# Substitutions in a minibinder directed at a TNase-like protein

The starting design is an 86-residue minibinder that lays two helices and their connecting loop against a TNase-like domain-containing protein from Alphaproteobacteria.

Target sequence: MIRTMAGATIAALAVAGLATTAAARRYQPPSSPLPIAATTGVPTSIHDGDTFRFGKLRVRVWGIDAPELETQFGPAARAQLVQLVADRRVTCRDTGKRNHDRIVAQCWNWQGIDLAAAMTRTGWAVNWSTFSHGRYLADQQAAQRERRGVFAYGVQPWR

Starting binder: MKKKEAEKILKHLFKARNNLSDLLLLLLTALGLVPYSPDGAGKPEPSKLSKEEQKEVKKIAEIVKKQIKEVRKKIDIVYDLRDDDD

Backbone model:
């Protein structure tokens, strides 16, 4: 019983990991130069598809909304952010907005890929125009057209 | 609550939430509800579980969703109890 679950887990992770690497390179947004005035570090915990920590500093990824962790798509959205970060350095530019103990920041992974853009382009988050001023709308529309992530399941954007 | 105490408790609550999230992903994948792919290209496919197995796995998945919610509430409580100096 427990060993059967563990065996299935290992096989599933191996397949997902292989597909993840190839697919991520194919569909990643163009990278950009990292901002000069930014915080860089390796995230110490990824909480869901739009929130992670640099040690004690909690970061909310600006401009997007990912499904809540306990919902149908939350675990997959979290897994996507984990893959994009890959236990490597992430650079964040603080927007100045705060959400309790969280800074709201635009963040790029070690390859210079905008995390919000990639999460949206793969269909695991949606553009939140109120905050992004439409910045990730094109990524969302591409994910919708290609039926990626949540859009493969007929989900309508909730922001 | 002292900041060092809170951080120890939070470390374990974060691990619990992450483990429950990984478990939920496995359960939902087995149900054919999320064929996760990093590029989002995974297609919906029917579950390979029998109807009876799906019923039992769905029950487990609903419990795990509630457990994630409860762990998140506990995280919020610990933050509220934590001293604010730093």
């Amino acid at each position: 019983m427990i060993r059967t679950m563990a065996g299935a887990t290992i096989a599933a992770l191996a397949v997902a990991g292989l597909a993840t690497t190839a697919a991520a390179r194919r569909y990643q947004p163009p990278s950009s130069p990292l901002p000069i005035a930014a915080t860089t570090g390796v995230p110490t915990s990824i909480h869901d598809g739009d929130t992670f920590r640099f040690g004690k500093l909690r970061v909310r990824v600006w401009g997007i909304d990912a499904p809540e962790l306990e919902t149908q798509f939350g675990p997959a959205a979290r897994a996507q952010l984990v893959q994009l970060v890959a236990d490597r350095r992430v650079t964040c530019r603080d927007t100045g907005k705060r959400n309790h103990d969280r800074i709201v920041a635009q963040c790029w992974n070690w390859q210079g890929i905008d995390l919000a853009a990639a999460m949206t382009r793969t269909g695991w988050a949606v553009n939140w125009s109120t905050f992004s001023h439409g910045r990730y709308l094109a990524d969302q529309q591409a994910a919708q057209r290609e039926r990626r992530g949540v859009f493969a399941y007929g989900v309508q954007p909730w922001r | 609550m002292k900041k060092k105490e809170a951080e120890k408790i939070l470390k374990h609550l974060f691990k619990a939430r992450n483990n429950l999230s990984d478990l939920l992903l496995l359960l939902l994948t087995a149900l054919g509800l999320v064929p996760y792919s990093p590029d989002g290209a995974g297609k919906p496919e029917p579950s390979k579980l029998s109807k009876e197995e799906q019923k039992e796995v769905k029950k487990i998945a609903e419990i795990v969703k509630k457990q994630i919610k409860e762990v998140r509430k506990k995280i919020d409580i610990v933050y509220d109890l934590r001293d604010d100096d730093d």

Helix 1 runs across the target's His47, Leu69, Pro75 and Arg78. The loop reaches from target Gln72 to Trp124, Arg148 and Tyr153, while helix 2 meets target Glu70 and Arg53. All structures and binding effects described here are computed and would need testing by experiment. Each mutant is built on the current lead, initially the starting design.

## 1. Ser21Gln + Asp39Ser

Ser21 in helix 1 rests against target Leu69, and the loop's Asp39 forms a salt bridge with target Arg148. The mutant is predicted to bind far less strongly than the current lead and is dropped. It cannot be placed reliably, so its contacts are unknown. Crowding by glutamine or loss of the charge pair could be responsible.

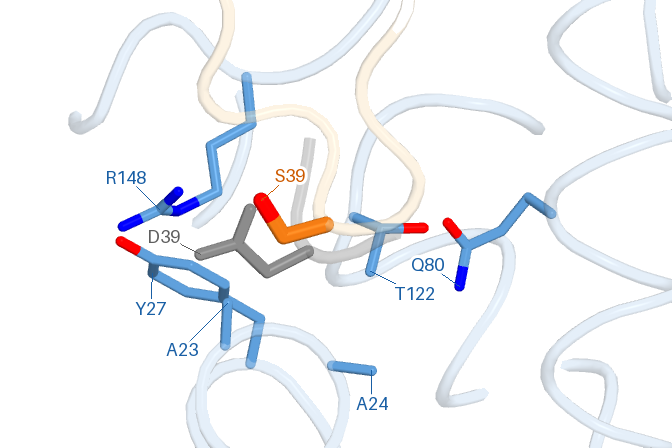
Asp39Ser near target Tyr27 and Arg148, with the old side chain gray, the new one orange and target residues blue. Throughout, dashed lines are the polar contacts of just the one model drawn; a bond that most other predictions lack is treated as absent in the text.

## 2. Tyr36Phe + Gly42Pro

In the loop, Tyr36 lies against target Ala76, Ala79, Gln80 and Trp124 and hydrogen-bonds to the Ala79 backbone; Gly42 grazes target Ala152. The computed effect is unfavorable for binding, and the lead stands. Phe36 keeps the packing and adds target Gln83 but lacks the hydrogen bond, while Pro42 remains peripheral. The cost may come from proline restricting the loop, though the missing hydroxyl cannot be excluded.

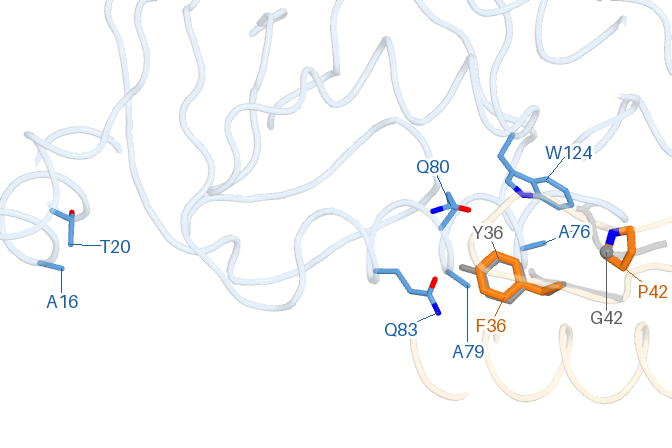
Tyr36Phe + Gly42Pro, shown with target Ala76, Ala79, Gln80 and Trp124.

## 3. Leu25Val + Pro35Trp

Leu25 in helix 1 covers target Pro75 and Ala76, and the loop's Pro35 leans on target Tyr153. In the prediction, the pair seems to hurt binding badly and is not kept. Val25 retains only Pro75, Trp35 makes a backbone hydrogen bond to Tyr153, and binder Tyr79 gains a bond to the target's Gly55 backbone. Valine is probably too short for this patch, although tryptophan's bulk may also matter.

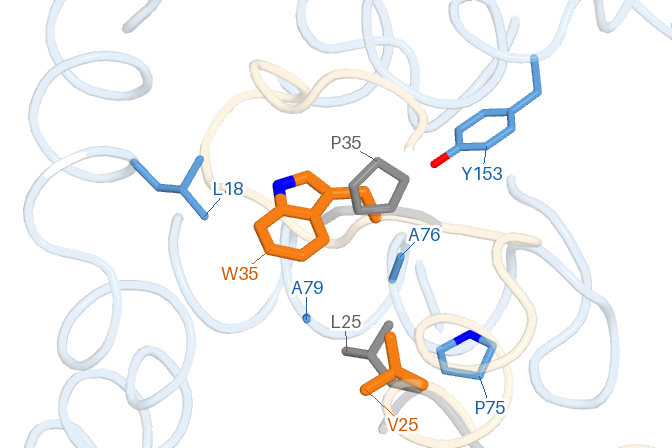
Leu25Val + Pro35Trp with target Pro75, Ala76 and Tyr153.

## 4. Leu33Tyr + Tyr36Leu

The backbone of loop residue Leu33 bonds to target Gln72, and Tyr36 occupies the patch beside target Trp124. Predicted affinity comes out behind that of the current lead, which stays. Tyr33 keeps the bond and adds packing against Gln72, but Leu36 has no lasting contact. This suggests that the patch needs a broad ring more than hydrophobicity alone.

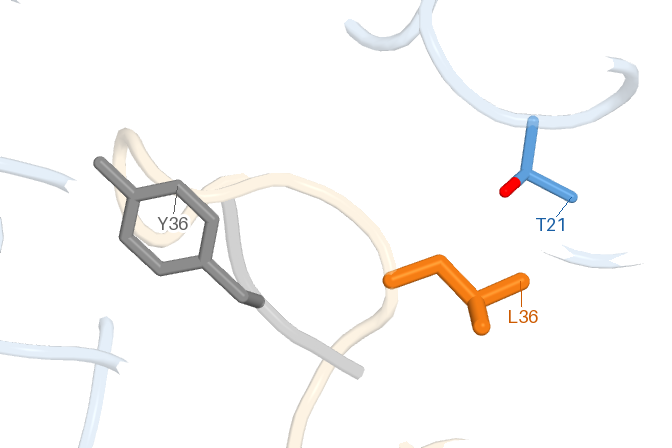
Tyr36Leu near target Thr21, with the earlier binder superimposed on the new pose.

## 5. Ala41Leu + Lys65Glu

The loop's Ala41 skims target Arg148, and Lys65 in helix 2 lies against target Glu70. With these substitutions, the binder's modelled hold loosens sharply, and both are discarded. No dependable binding arrangement emerges. Repulsion between Glu65 and target Glu70 is a plausible cause, but the larger residue at position 41 could contribute.

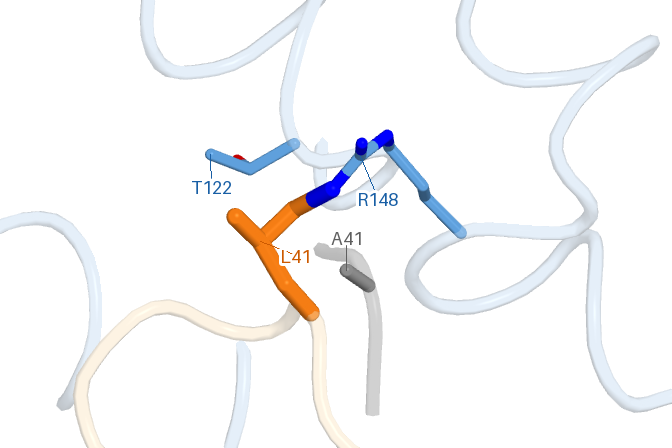
Ala41Leu beside target Thr122 and Arg148.

## 6. Leu33Met + Lys69Asn

Leu33 engages target Gln72 through its backbone, while Lys69 in helix 2 touches target Glu70. The mutant is predicted to be comparable to the current lead and does not replace it. Met33 preserves the bond and adds packing, whereas Asn69 hardly reaches Glu70. Binder Leu24 also leaves Glu70, and binder Arg72 loses its salt bridge to target Glu68. These contacts may be dispensable, or gains and losses may cancel.

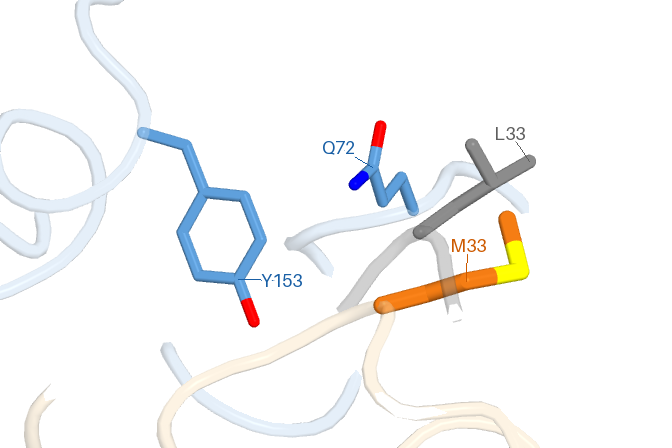
Leu33Met with target Gln72 and Tyr153.

## 7. Leu24Glu + Tyr36Ser

Leu24 in helix 1 contacts target Glu70 and Pro75; Tyr36 spans the target surface from Ala76 to Trp124. Binding is computed to be much weaker than the current lead's, and the mutant is rejected. Its placement is too uncertain to assign contacts. Likely liabilities are a negative charge beside Glu70 and the space left by the missing ring.

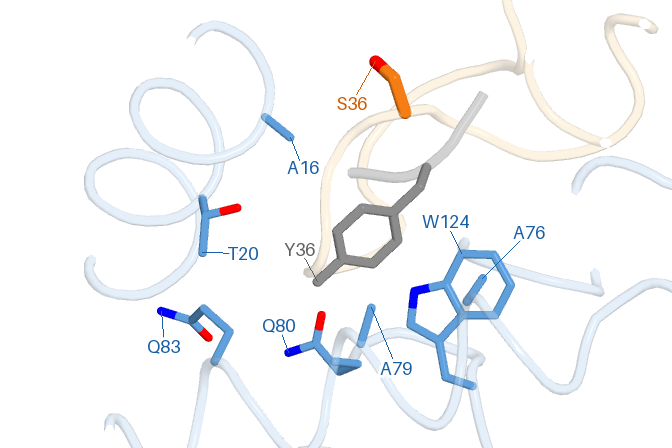
Tyr36Ser laid onto the earlier design's pose, among target Ala76, Ala79, Gln80 and Trp124.

## 8. Leu24Tyr + Leu28Ile + Ser37Pro

Leu24 meets target Glu70 and Pro75, Leu28 one turn along meets target Gln72, and the loop's Ser37 brushes target Gln80 and Trp124. The predicted effect is strongly unfavorable, so the lead is unchanged. Tyr24 keeps Pro75, Ile28 scarcely reaches Gln72, and Pro37 has no stable contact. Binder Gly40 switches its backbone bond from target Gly149 to Arg148. Poorer helix packing and a distorted loop are both possible explanations.

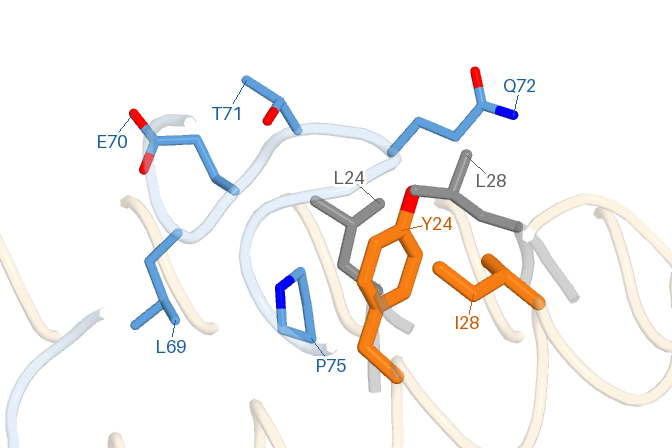
Leu24Tyr + Leu28Ile with target Glu70, Gln72 and Pro75.

## 9. Pro38Phe + Val64Thr

The loop's Pro38 touches target Gln83 and bonds through its backbone to target Gln80; Val64 in helix 2 makes no persistent contact. The pair seems to help predicted binding, and this mutant becomes the current lead. Phe38 keeps the bond and spreads over target Gln80, Gln83 and Leu84, while Thr64 stays off the interface and binder Leu24 leaves target Glu70. The ring's wider coverage is the likeliest reason, though neither substitution is tested alone.

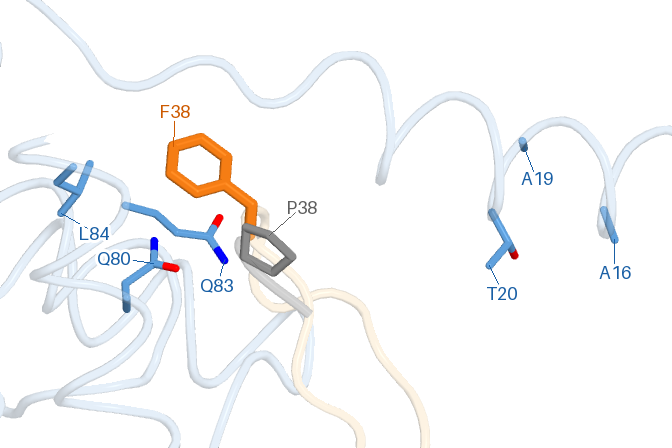
Pro38Phe with target Gln80, Gln83 and Leu84.

## 10. Leu25Thr + Pro44Met

Leu25 sits on target Pro75 and Ala76, and the loop's Pro44 on target Ala152 and Tyr153. Computed affinity falls far behind the current lead's, and neither substitution is retained. The mutant has no well-defined position on the target. Threonine is probably too short and polar for its patch, and removing proline may slacken the loop.

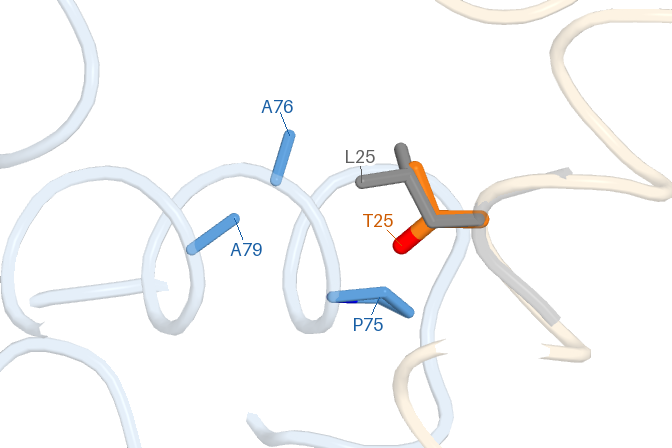
Leu25Thr laid onto the earlier design's pose, beside target Pro75, Ala76 and Ala79.

## 11. Leu24Val + Tyr79Phe

Leu24 touches target Pro75, while Tyr79 in helix 2 lies against target Arg53 and hydrogen-bonds to it. The predicted hold on the target loosens greatly, and the lead stands. Neither new residue maintains contact, and the binder shifts, losing hydrogen bonds to target Ser45 and Tyr153. Leucine's reach, the tyrosine hydroxyl or both may help to seat the helices.

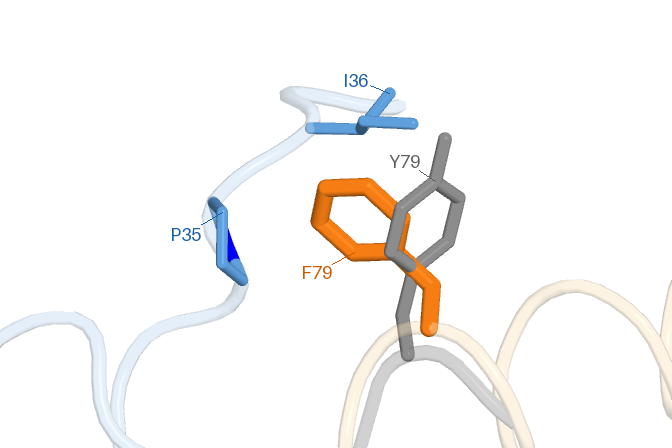
Tyr79Phe near target Pro35 and Ile36, with the earlier binder superimposed on the new pose.

## 12. Asp39Asn + Lys69Phe

In the current lead, Asp39 touches target Ala24 and makes a backbone bond to target Arg148; Lys69 contacts target Glu70. The mutant is a weaker predicted binder and is set aside. Asn39 has backbone bonds to target Gln80 and Arg148, but Phe69 only grazes Glu70. Binder Tyr36 loses target Ala76 and Ala79, and binder Leu33 its bond to target Tyr153. Each substitution removes a charge complementary to the nearby target surface, which may explain the decline.

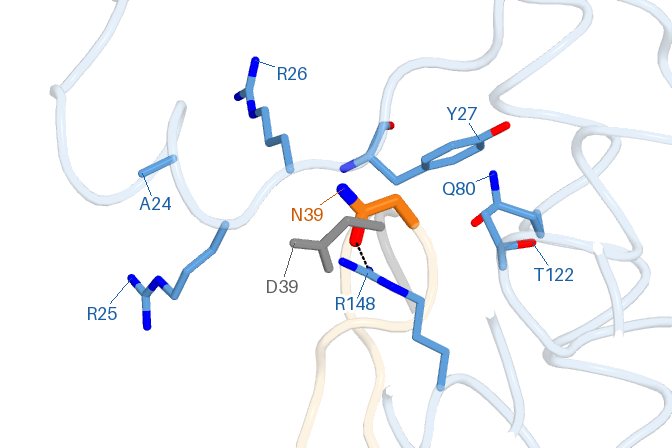
Asp39Asn with target Ala24, Tyr27, Gln80 and Arg148.

## 13. Asn18Phe + Lys69Leu + Arg82Ser

Asn18 in helix 1 hydrogen-bonds to target Arg78, Lys69 meets target Glu70, and Arg82 in the tail lies near the like charge of target Lys56. The mutant is expected to bind far less strongly than the current lead and is dropped. No trustworthy arrangement is available to explain this. Phenylalanine's bulk and its inability to replace the bond to Arg78 are possible causes.

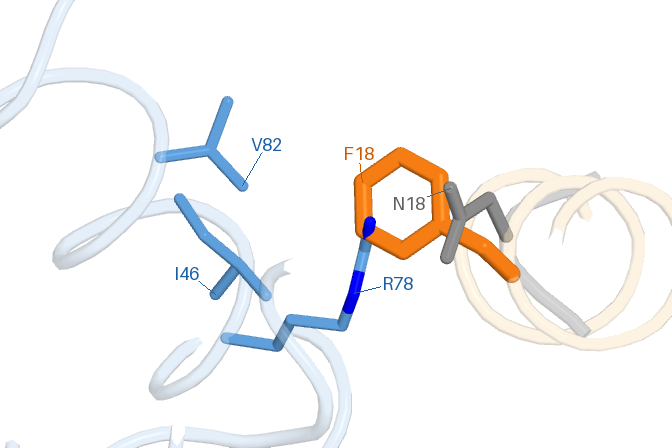
Asn18Phe laid onto the earlier design's pose, near target Ile46, Arg78 and Val82.

## 14. Val34Gly + Pro44Phe

The loop's Val34 contacts target Trp124 and makes a backbone bond to target Tyr153, while Pro44 rests on target Ala152 and Tyr153. As modelled, the pair seems to hurt binding severely and is not kept. Both new residues make only glancing contact. Binder Gly32 and Leu33 lose their bonds to Tyr153, although binder Asp39 regains its salt bridge with target Arg148. The loop probably depends on compact nonpolar support at one or both positions.

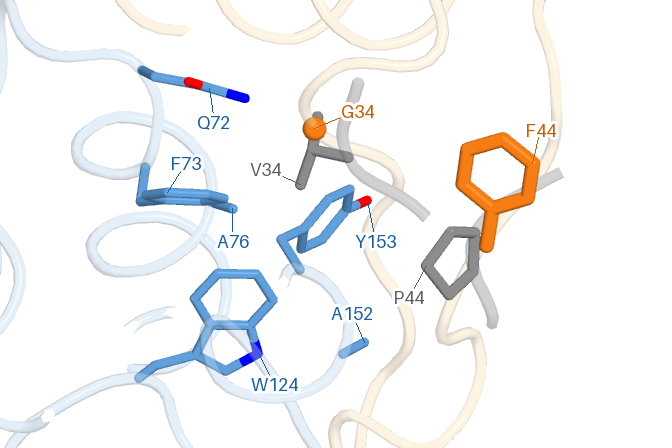
Val34Gly + Pro44Phe with target Phe73, Trp124, Ala152 and Tyr153.

## 15. Pro35Asn + Arg82Tyr

Pro35 leans on target Tyr153, and Arg82 sits close to the positive charge of target Lys56. The computed effect is favorable, making this mutant the current lead. Asn35 forms a backbone bond to Tyr153 as those from binder residues 32 to 34 disappear, and Tyr82 meets Lys56 through packing and a backbone bond. Binder Leu28 also gains target Pro75, and binder Ser37 bonds to target Trp124. Relief of charge repulsion and a reseated loop could each contribute.

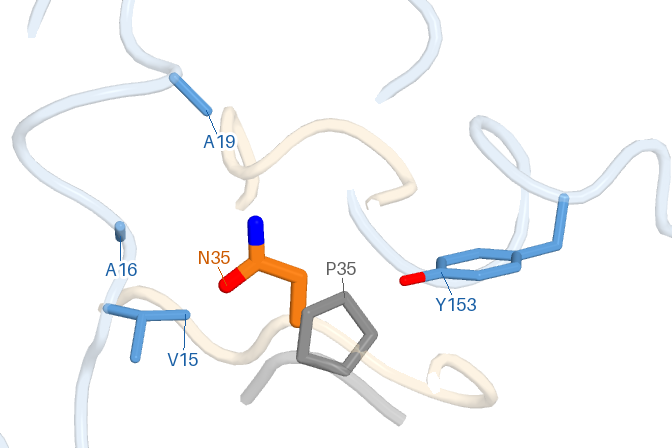
Pro35Asn with target Val15, Ala16, Ala19 and Tyr153.

## 16. Phe14His + Arg72Thr + Asp83Asn

Phe14 in helix 1 touches target Ser45, Arg72 in helix 2 forms a salt bridge with target Glu70, and the tail's Asp83 has no regular partner. Predicted affinity comes out ahead, and all three substitutions enter the current lead. His14 keeps Ser45, while Thr72 and Asn83 just brush target His47 and Lys56, respectively.

The gain may be indirect. Binder Arg17 trades target Ser45 and Leu69 for a bond to the His47 backbone, binder Ser21 takes over from Asn18 in packing against target Arg78, and binder Asp76 forms a salt bridge with target Arg53. No single substitution can be credited.

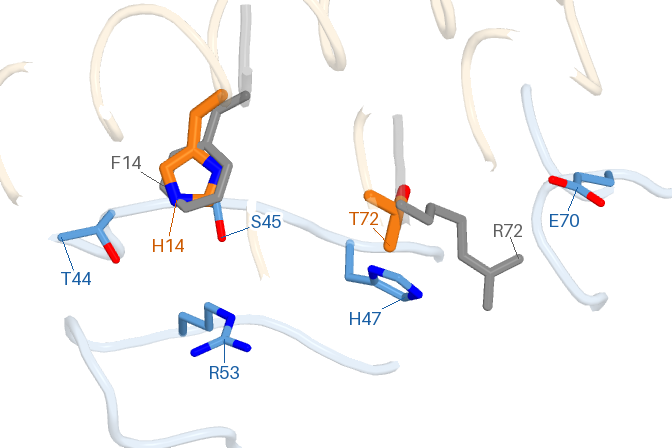
Phe14His + Arg72Thr with target Ser45, His47, Arg53 and Glu70.

## 17. Phe38Val + Ala41Arg

Phe38 covers target Pro29, Gln80, Gln83 and Leu84, and Ala41 lies at the edge of target Arg148. The modelled hold is essentially unchanged, so the lead stays. Val38 retains only Gln83 and its backbone bond to Gln80. Arg41 forms a salt bridge with target Glu146 but also lies against the like-charged Arg148. Its new contacts may offset the reduced packing.

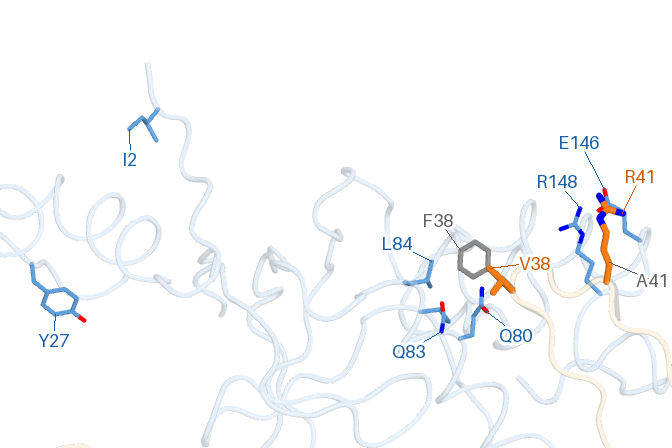
Phe38Val + Ala41Arg with target Gln80, Gln83, Leu84, Glu146 and Arg148.

## 18. Tyr36Phe + Asp76Glu

Tyr36 fills its usual patch, now hydrogen-bonding to target Gln80, and Asp76 in helix 2 pairs with target Arg53. The mutant is a comparable predicted binder to the current lead and is not adopted. Phe36 retains the packing and adds target Gln83, Glu76 hardly meets Arg53, and binder Ser37 loses its bond to target Trp124. Neither the hydroxyl nor the salt bridge appears essential in this background.

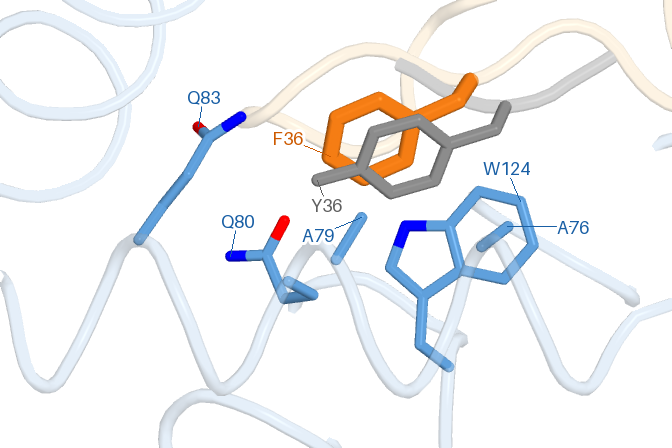
Tyr36Phe among target Ala76, Ala79, Gln80, Gln83 and Trp124.

## The final design and what the target favors

The best design is mutant 16, which carries Phe14His + Pro35Asn + Pro38Phe + Val64Thr + Arg72Thr + Arg82Tyr + Asp83Asn. It is predicted to bind far better than the starting design, with a confidently modelled interface.

Final binder: MKKKEAEKILKHLHKARNNLSDLLLLLLTALGLVNYSFDGAGKPEPSKLSKEEQKEVKKIAEITKKQIKEVTKKIDIVYDLYNDDD

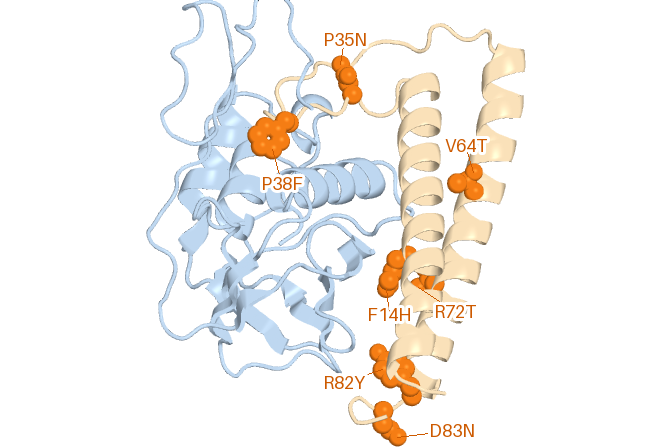
The final complex, with the target pale blue, the binder pale orange and side chains that differ from the start as orange spheres.

Because every mutant combines substitutions, preferences at single positions are inferences. In the binder's loop, the predictions favor an aromatic ring at position 36 against target Ala76, Ala79, Gln80 and Trp124, supported by compact nonpolar residues such as Val34 and Pro44. Phenylalanine at 38 suits target Gln83 and Leu84, although valine is tolerated alongside Arg41. The loop backbone supplies hydrogen bonds to target Gln72, Gln80, Arg148, Gly149 and Tyr153.

On helix 1, the predictions favor leucines at 24, 25 and 28 around target Pro75, with polar Asn18 and acidic Asp22 facing target Arg78. Further along, they favor retaining Lys65 beside target Glu70 and tyrosines at 79 and 82 near target Arg53 and Lys56. The changes to avoid are shortening the leucines at 24 and 25, removing the ring at 36, introducing proline at 37 or 42, enlarging position 44, and placing acidic side chains beside target Glu70.